The target was urease subunit gamma, a small subunit of the enzyme that hydrolyses urea. The site was a mostly helical surface, with a hydrophobic patch bordered by charged side chains and a loop near the C-terminus.

Target sequence: MKLTPKEDERLTVFMAAELARKRKRRGIELNHPETVAYISDWVCEGAREGKDVATLRSEATQLLSREDVMEGVPEMVDMIQVEPVFPDGTKLVTVHEPIRADTTDQLEAIDDHMRTMEGD

The starting design was a helical minibinder of 68 residues: SFIEEYKRRAKKAQDPSDVLRAAIYILDKYNLSESEKKELLQAVYDVLVERGEKYVEKAMAFLEEFAQ

Co-folded model of the target and the binder:
Amino acid sequence: MKLTPKEDERLTVFMAAELARKRKRRGIELNHPETVAYISDWVCEGAREGKDVATLRSEATQLLSREDVMEGVPEMVDMIQVEPVFPDGTKLVTVHEPIRADTTDQLEAIDDHMRTMEGD
Amino acid sequence: SFIEEYKRRAKKAQDPSDVLRAAIYILDKYNLSESEKKELLQAVYDVLVERGEKYVEKAMAFLEEFAQ
């Protein structure tokens, strides 16, 4: 089976995000492209799981604190736009200012669908 | 065996990322030797080729980096 351009882009984001998750688990601060991939993939996977746009937009701001990323990255990533595939179709999700908390302790608890995938 | 578990999980894959997720799961779950890692990567390669995936080379490069 051959991938369309959009499917190729999605797979590339997935691979980048998996490497970013591994770096984060090792305590390494994420750079700009790693941060974008991490958040983008999370949103796409949540859409696949059936979360709605409003939920994804809100929860995506609670994934990473400034401690998780390299200096300057929060300011470089002021907005992320993705067009994930939901069960009922493709929709635009825009996440504004996704890195807001100074420390991980300040992040709000969310239903992290990626944690379930890692544990299975 | 880890190979049988991988194949079982990969069989459920609906898109190319699911094939890779199955491999990542095995790599995270088991403390594989280098020989065992090569065995897993061969199984992944076989699955990707059988499915007709066009980005086999990129996927295998990713897994090699991830497994380190």

All structures and binding effects here came from computation, not from measurement. Each round was built on and compared with the best design so far, called the reference. Substitutions were always in the binder, and target residues are identified as such.

## Round 1: position 51

Arg51→Tyr replaced a helix 3 residue whose backbone hydrogen-bonded to that of target Met1. The predicted effect was neutral, and the starting design remained the reference. The tyrosine rested against target Met1, while binder Tyr55 lost its packing with target Asp8, perhaps an even trade.

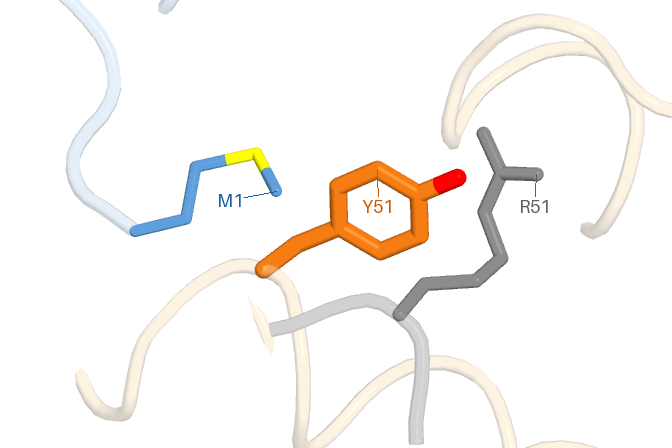
Arg51→Tyr beside target Met1, with the old binder laid onto the new pose, the old side chain gray, the new one orange and the target residue blue. Each close-up shows one of several predicted models, with close polar atoms joined by dashes; some don't hold up in repeat predictions, and the text doesn't count them.

## Round 2: position 66

Phe66→Tyr added a hydroxyl to a helix 4 residue that lay against target Glu18, Leu19 and Lys22, with a backbone hydrogen bond to that lysine. This was predicted to improve binding and became the reference. Tyr66 kept those contacts and added a hydrogen bond to target Arg25. The hydroxyl probably helped by reaching the polar rim without displacing the ring.

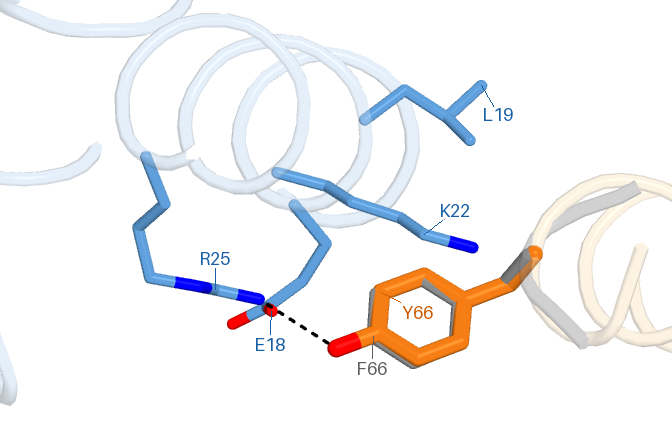
Phe66→Tyr with target Glu18, Leu19, Lys22 and Arg25.

## Round 3: position 17

Ser17→Met lengthened a small helix 2 side chain that touched target Phe14. The substitution was expected to enhance affinity and was carried forward. Met17 contacted both Arg10 and Phe14 of the target, while binder Lys54 and Tyr55 gained packing with target Lys2 and Leu11, respectively. Flexible, nonpolar methionine likely covered the aromatic ring and the arginine's hydrocarbon stem better than serine could.

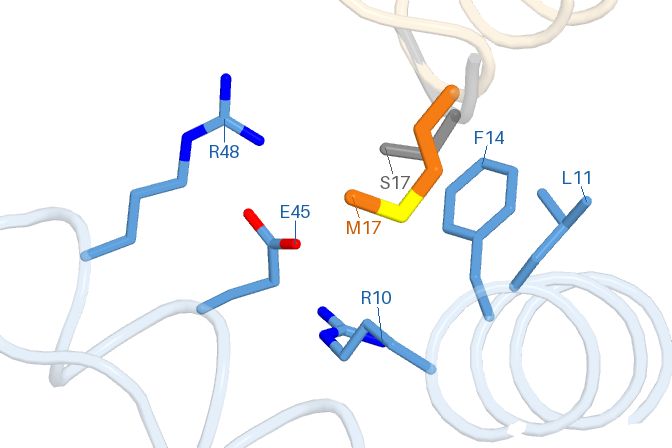
Ser17→Met among target Arg10, Leu11, Phe14, Glu45 and Arg48.

## Round 4: positions 20 and 53

Leu20→Tyr + Glu53→Phe changed a helix 2 leucine seated on target Phe14 and Met15, and a loop glutamate that grazed target Met1. The predicted effect was strongly negative, so both were discarded. Tyr20 touched target Leu11 and Phe14 but not Met15, and Phe53 found no lasting partner. The larger, more polar ring may have fitted the leucine's space poorly, although neither substitution was tested alone.

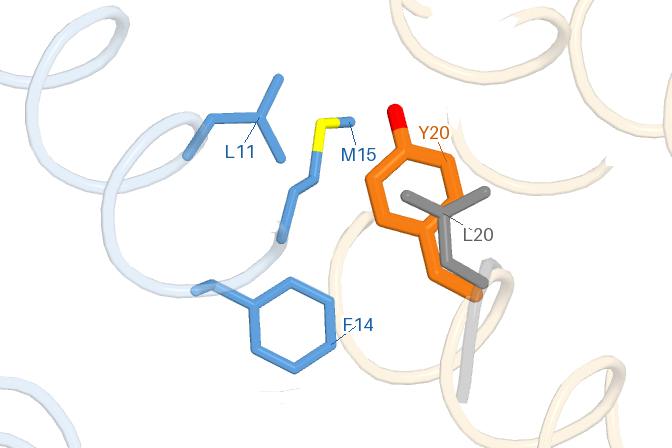
Leu20→Tyr with target Leu11, Phe14 and Met15.

## Round 5: position 21

Arg21→Val altered a helix 2 residue that lay across target Phe14 and Met117 and formed a salt bridge with target Glu45. It also sat near the like charges of target Arg10 and Arg48. Valine was predicted to impair binding severely, and arginine stayed. The hydrophobic contacts survived but the salt bridge did not, suggesting that arginine's reach and charge pairing outweighed any nearby repulsion.

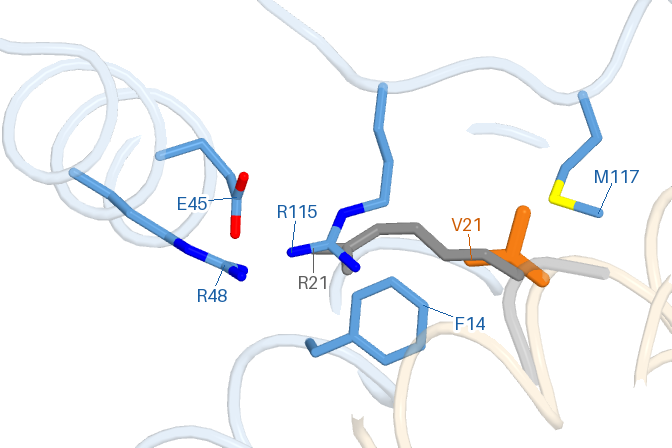
Arg21→Val amid target Phe14, Glu45, Arg48, Arg115 and Met117.

## Round 6: positions 58 and 66

Lys58→Met + Tyr66→Gln both fell in helix 4. On the target, Lys58 had a salt bridge to Asp8, a hydrogen bond to Thr12 and packing with Met15, while Tyr66 held its round 2 contacts. The pair was expected to reduce affinity sharply and was dropped. The variant could not be placed reliably on the target, so its contacts were unknown. Losing the charge, the ring or both could have been responsible.

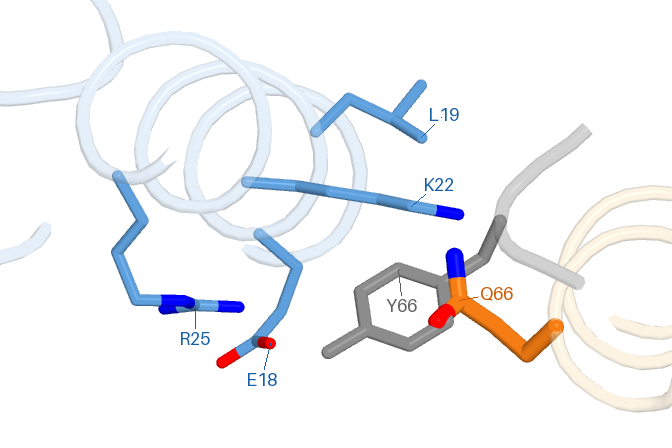
Tyr66→Gln with target Glu18, Leu19, Lys22 and Arg25.

## Round 7: position 18

Asp18→Leu made a helix 2 position hydrophobic where the aspartate only brushed target Arg48. The predicted effect was large and negative, leaving the reference unchanged. No dependable binding orientation emerged. So faint a contact hardly explained the result, though an acid may have suited this arginine-rich part of the target.

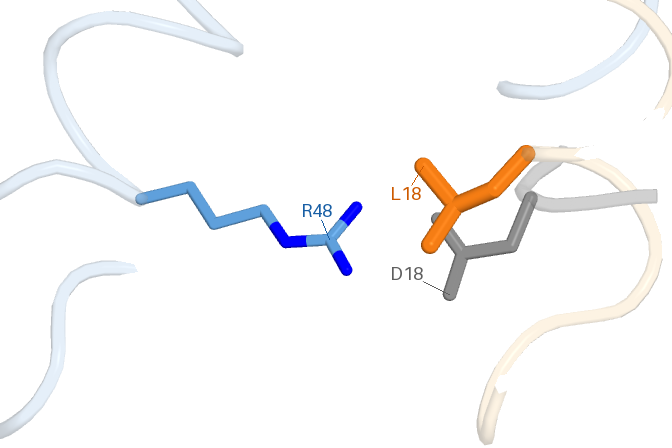
Asp18→Leu near target Arg48, with the variant laid onto the earlier design's pose.

## Round 8: positions 53 and 65

Glu53→Gly + Glu65→Tyr replaced the loop residue skimming target Met1 and a helix 4 glutamate that touched target Leu19 and paired with target Arg23. The combination was predicted to impair binding and was not kept. Gly53 remained marginal, and Tyr65 retained the leucine contact without the salt bridge. Among other shifts, binder Phe62 and Tyr66 lost packing with target Glu18. The missing charge pair or a looser loop might have unsettled the fit.

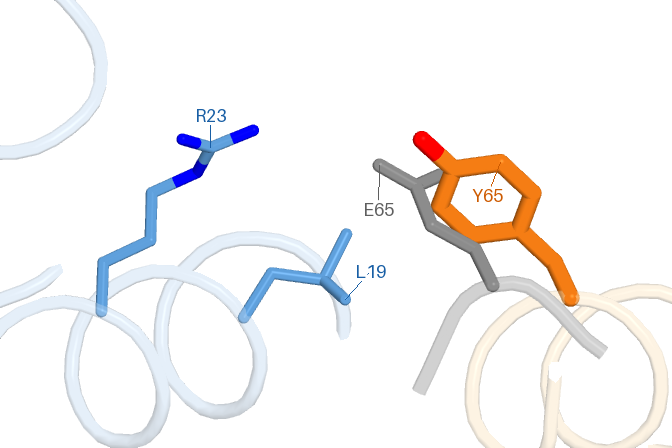
Glu65→Tyr beside target Leu19 and Arg23.

## Round 9: positions 27 and 40

Leu27→Phe + Leu40→Phe enlarged residues in helices 2 and 3, neither in regular contact with the target. Predicted binding was essentially unchanged, so the leucines stayed. Neither ring engaged the target, which probably explained the indifference. Elsewhere, binder Tyr25 gained contact with target Gly119, and binder Lys58 lost its hydrogen bond to target Thr12.

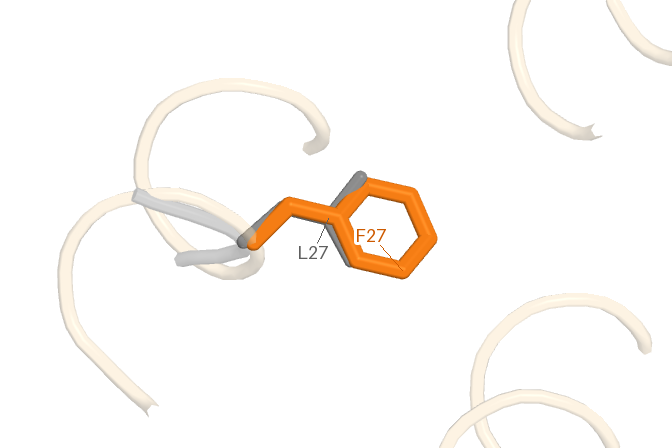
Leu27→Phe, with no target residue close enough to draw.

## Round 10: positions 24 and 28

Ile24→His + Asp28→Gln affected helix 2, where the isoleucine sat against target Phe14 and Glu18 and the aspartate formed a salt bridge with target Arg25. Together they were expected to reduce affinity greatly, and the reference stood. His24 kept the same neighbours, but Gln28 only just reached target Arg25 and Glu118. A polar ring on the hydrophobic patch and the lost salt bridge were both plausible causes.

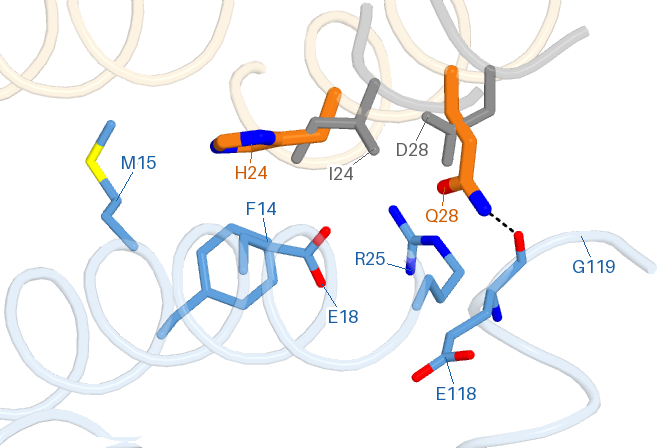
Ile24→His + Asp28→Gln with target Phe14, Met15, Glu18, Arg25, Glu118 and Gly119.

## Round 11: positions 9 and 54

Arg9→Leu + Lys54→Trp changed a helix 1 arginine that had no persistent target contact in the reference, and a loop lysine resting on target Lys2. The predicted effect was positive, and the pair entered the reference. Leu9 lightly touched target Met117 and Glu118, while Trp54 covered target Met1 and Lys2. Binder Asp18 also gained a salt bridge to target Arg115 and packing with target Met117. The benefit could have arisen at either end of the target chain.

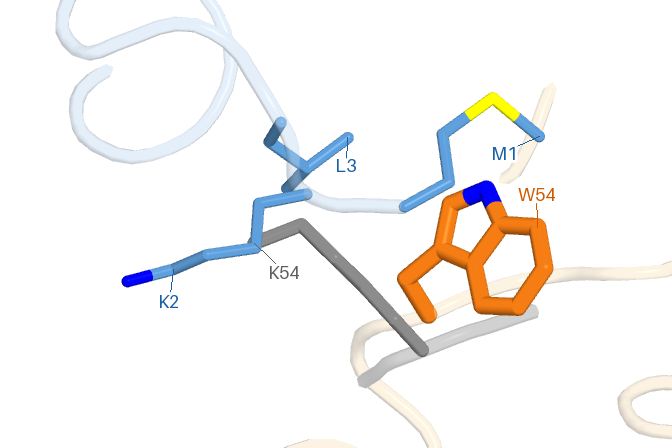
Lys54→Trp beside target Met1, Lys2 and Leu3.

## Round 12: positions 21 and 24

Arg21→Thr + Ile24→Trp shortened the arginine spanning target Phe14, Met117 and Glu45, and enlarged the isoleucine next to target Glu18. This was predicted to impair binding heavily and was rejected. Modelling gave no trustworthy arrangement of the complex. Round 5 suggested that losing arginine could have been enough, though tryptophan may have added crowding.

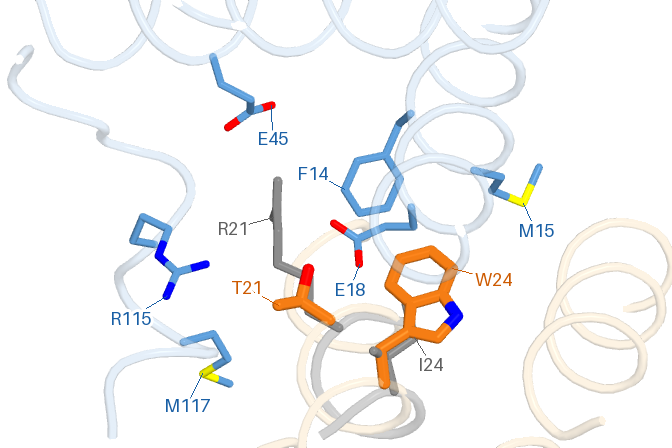
Arg21→Thr + Ile24→Trp with target Phe14, Met15, Glu18, Glu45, Arg115 and Met117.

## Round 13: position 45

Tyr45→Lys put a charge at a helix 3 position with no consistent target contact. The predicted effect was negligible, and tyrosine was retained. Lysine found no partner either, so this position probably mattered little to the interface.

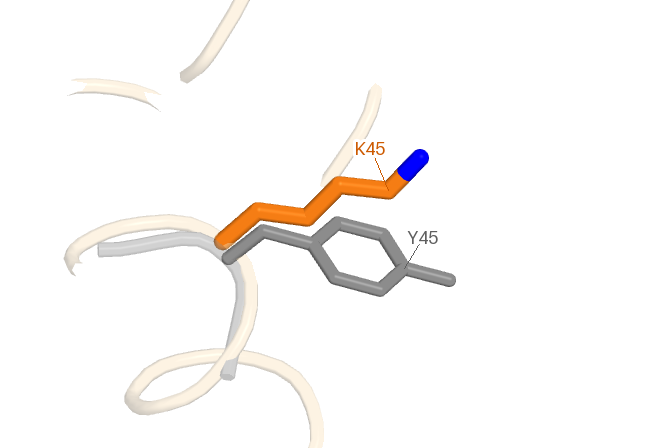
Tyr45→Lys, with no target residue near enough to show.

## Round 14: positions 21 and 66

Arg21→Glu + Tyr66→Asp put acids in place of the arginine paired with target Glu45 and the tyrosine lying on target Glu18, Leu19 and Lys22. The variant was expected to reduce affinity drastically and was set aside. Its position on the target was too uncertain to assign contacts. Each acid might have been repelled by a target glutamate, on top of the loss of the original interactions.

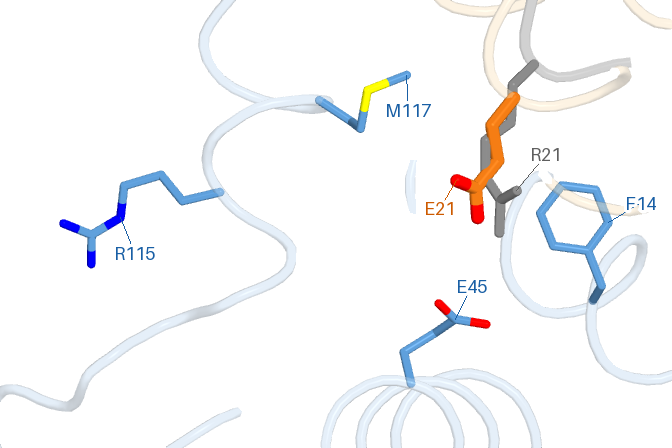
Arg21→Glu with target Phe14, Glu45, Arg115 and Met117.

## Round 15: position 18

Asp18→Gln neutralised the residue that now paired with target Arg115 and touched target Met117. The predicted effect was negative, so aspartate remained. Gln18 made no stable target contact, and binder Lys58 lost its hydrogen bond to target Thr12. Together with the leucine result, this suggested that the position needed a negative charge and that polarity alone was insufficient.

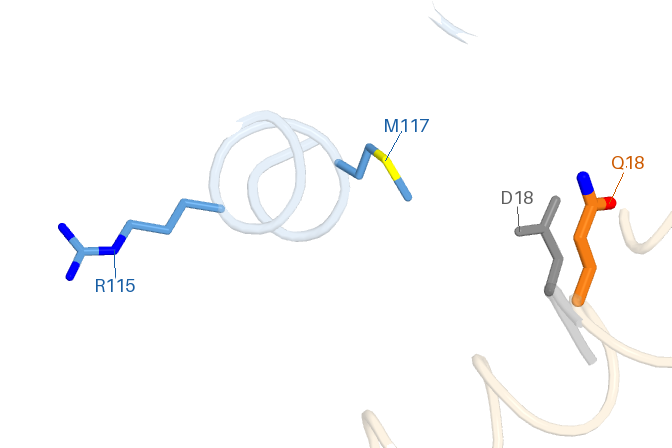
Asp18→Gln near target Arg115 and Met117.

## Round 16: position 62

Phe62→Tyr added a hydroxyl to the helix 4 ring nestled among target Met15, Glu18 and Leu19. It was predicted to impair binding severely and was not adopted. Tyr62 still touched target Met15 and Leu19 but no longer Glu18. Unlike at position 66, the hydroxyl gained no hydrogen bond to the target, so it may have been buried without a partner or pushed the ring aside.

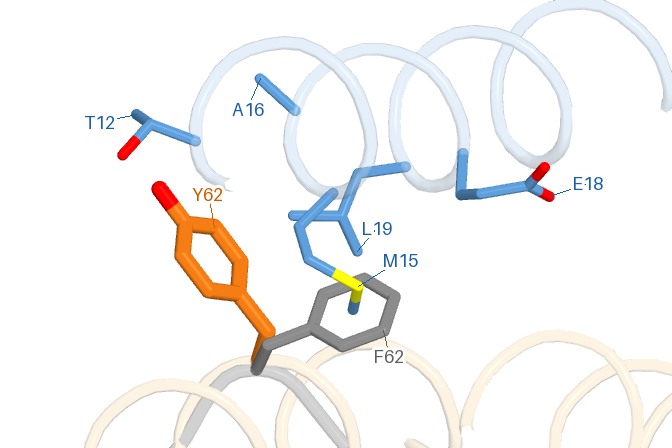
Phe62→Tyr among target Thr12, Met15, Ala16, Glu18 and Leu19.

## Round 17: position 55

Tyr55→Phe removed the hydroxyl from a loop residue leaning on target Leu3 and Leu11. This was expected to reduce affinity, and tyrosine stayed. Phe55 held only target Leu11, while binder Asp18 lost its contacts with target Arg115 and Met117. The hydroxyl may have helped orient the loop, but the local contacts did not explain those more distant losses.

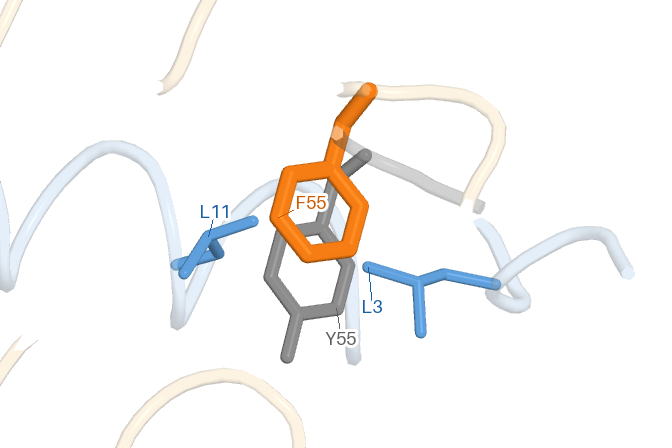
Tyr55→Phe with target Leu3 and Leu11.

## Round 18: positions 16 and 54

Pro16→Ile + Trp54→Lys replaced a helix 2 proline lacking sustained target contact in the reference, and restored lysine where tryptophan had covered target Met1 and Lys2. The pair was predicted to improve binding and became the reference. Ile16 settled against target Leu11, while Lys54 had no regular partner. Binder Tyr55 regained packing with target Asp8, and binder Leu20 lost it with target Met15. Added hydrophobic coverage by isoleucine was a plausible reason, but the substitutions were not separated.

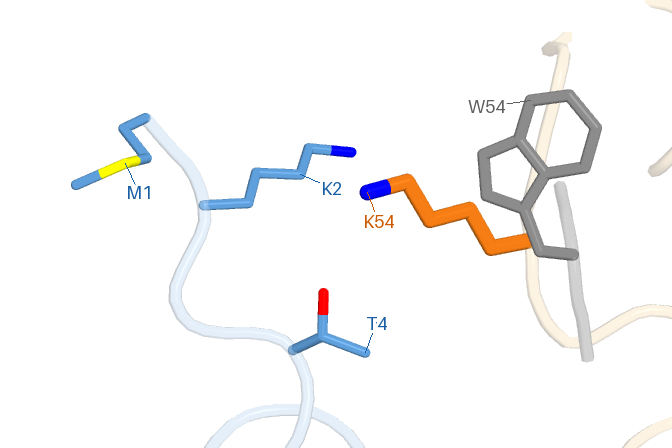
Trp54→Lys near target Met1, Lys2 and Thr4.

## The overall best design

The round 18 variant ranked highest, with far better predicted binding than the start, from which it differed by Arg9→Leu + Pro16→Ile + Ser17→Met + Phe66→Tyr. Its interface was modelled with confidence.

Final sequence: SFIEEYKRLAKKAQDIMDVLRAAIYILDKYNLSESEKKELLQAVYDVLVERGEKYVEKAMAFLEEYAQ

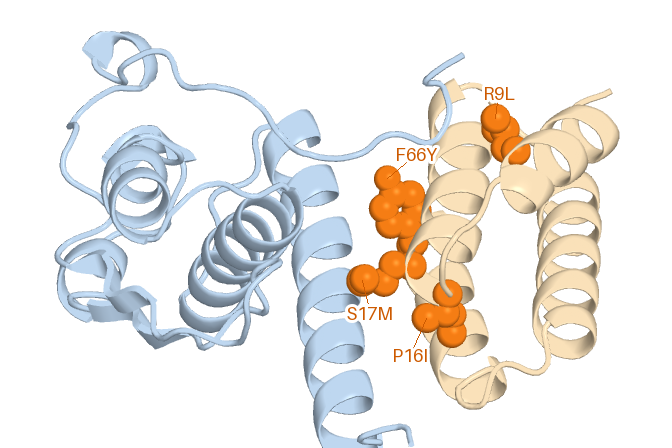
The final complex, with the target pale blue, the binder pale orange and side chains that differ from the start as orange spheres.

## What this target wanted

The predictions favored hydrophobic coverage of target Leu11, Phe14, Met15 and Leu19, mainly from binder helices 2 and 4. Single substitutions supported methionine over serine at binder position 17, phenylalanine over tyrosine at 62, and tyrosine over phenylalanine at 55 and 66. Aliphatic side chains at 16, 20 and 24 also appeared preferable, though only from paired substitutions.

Around that patch, the predictions favored complementary charges, most clearly binder Arg21 with target Glu45 and binder Asp18 with target Arg115. Paired substitutions also hinted at keeping binder Lys58 opposite target Asp8 and binder Asp28 opposite target Arg25. The changes tried at binder positions 27, 40, 45 and 51 made little difference. The models argued against removing the paired charges, and against putting extra bulk with unpartnered polar groups onto the hydrophobic patch.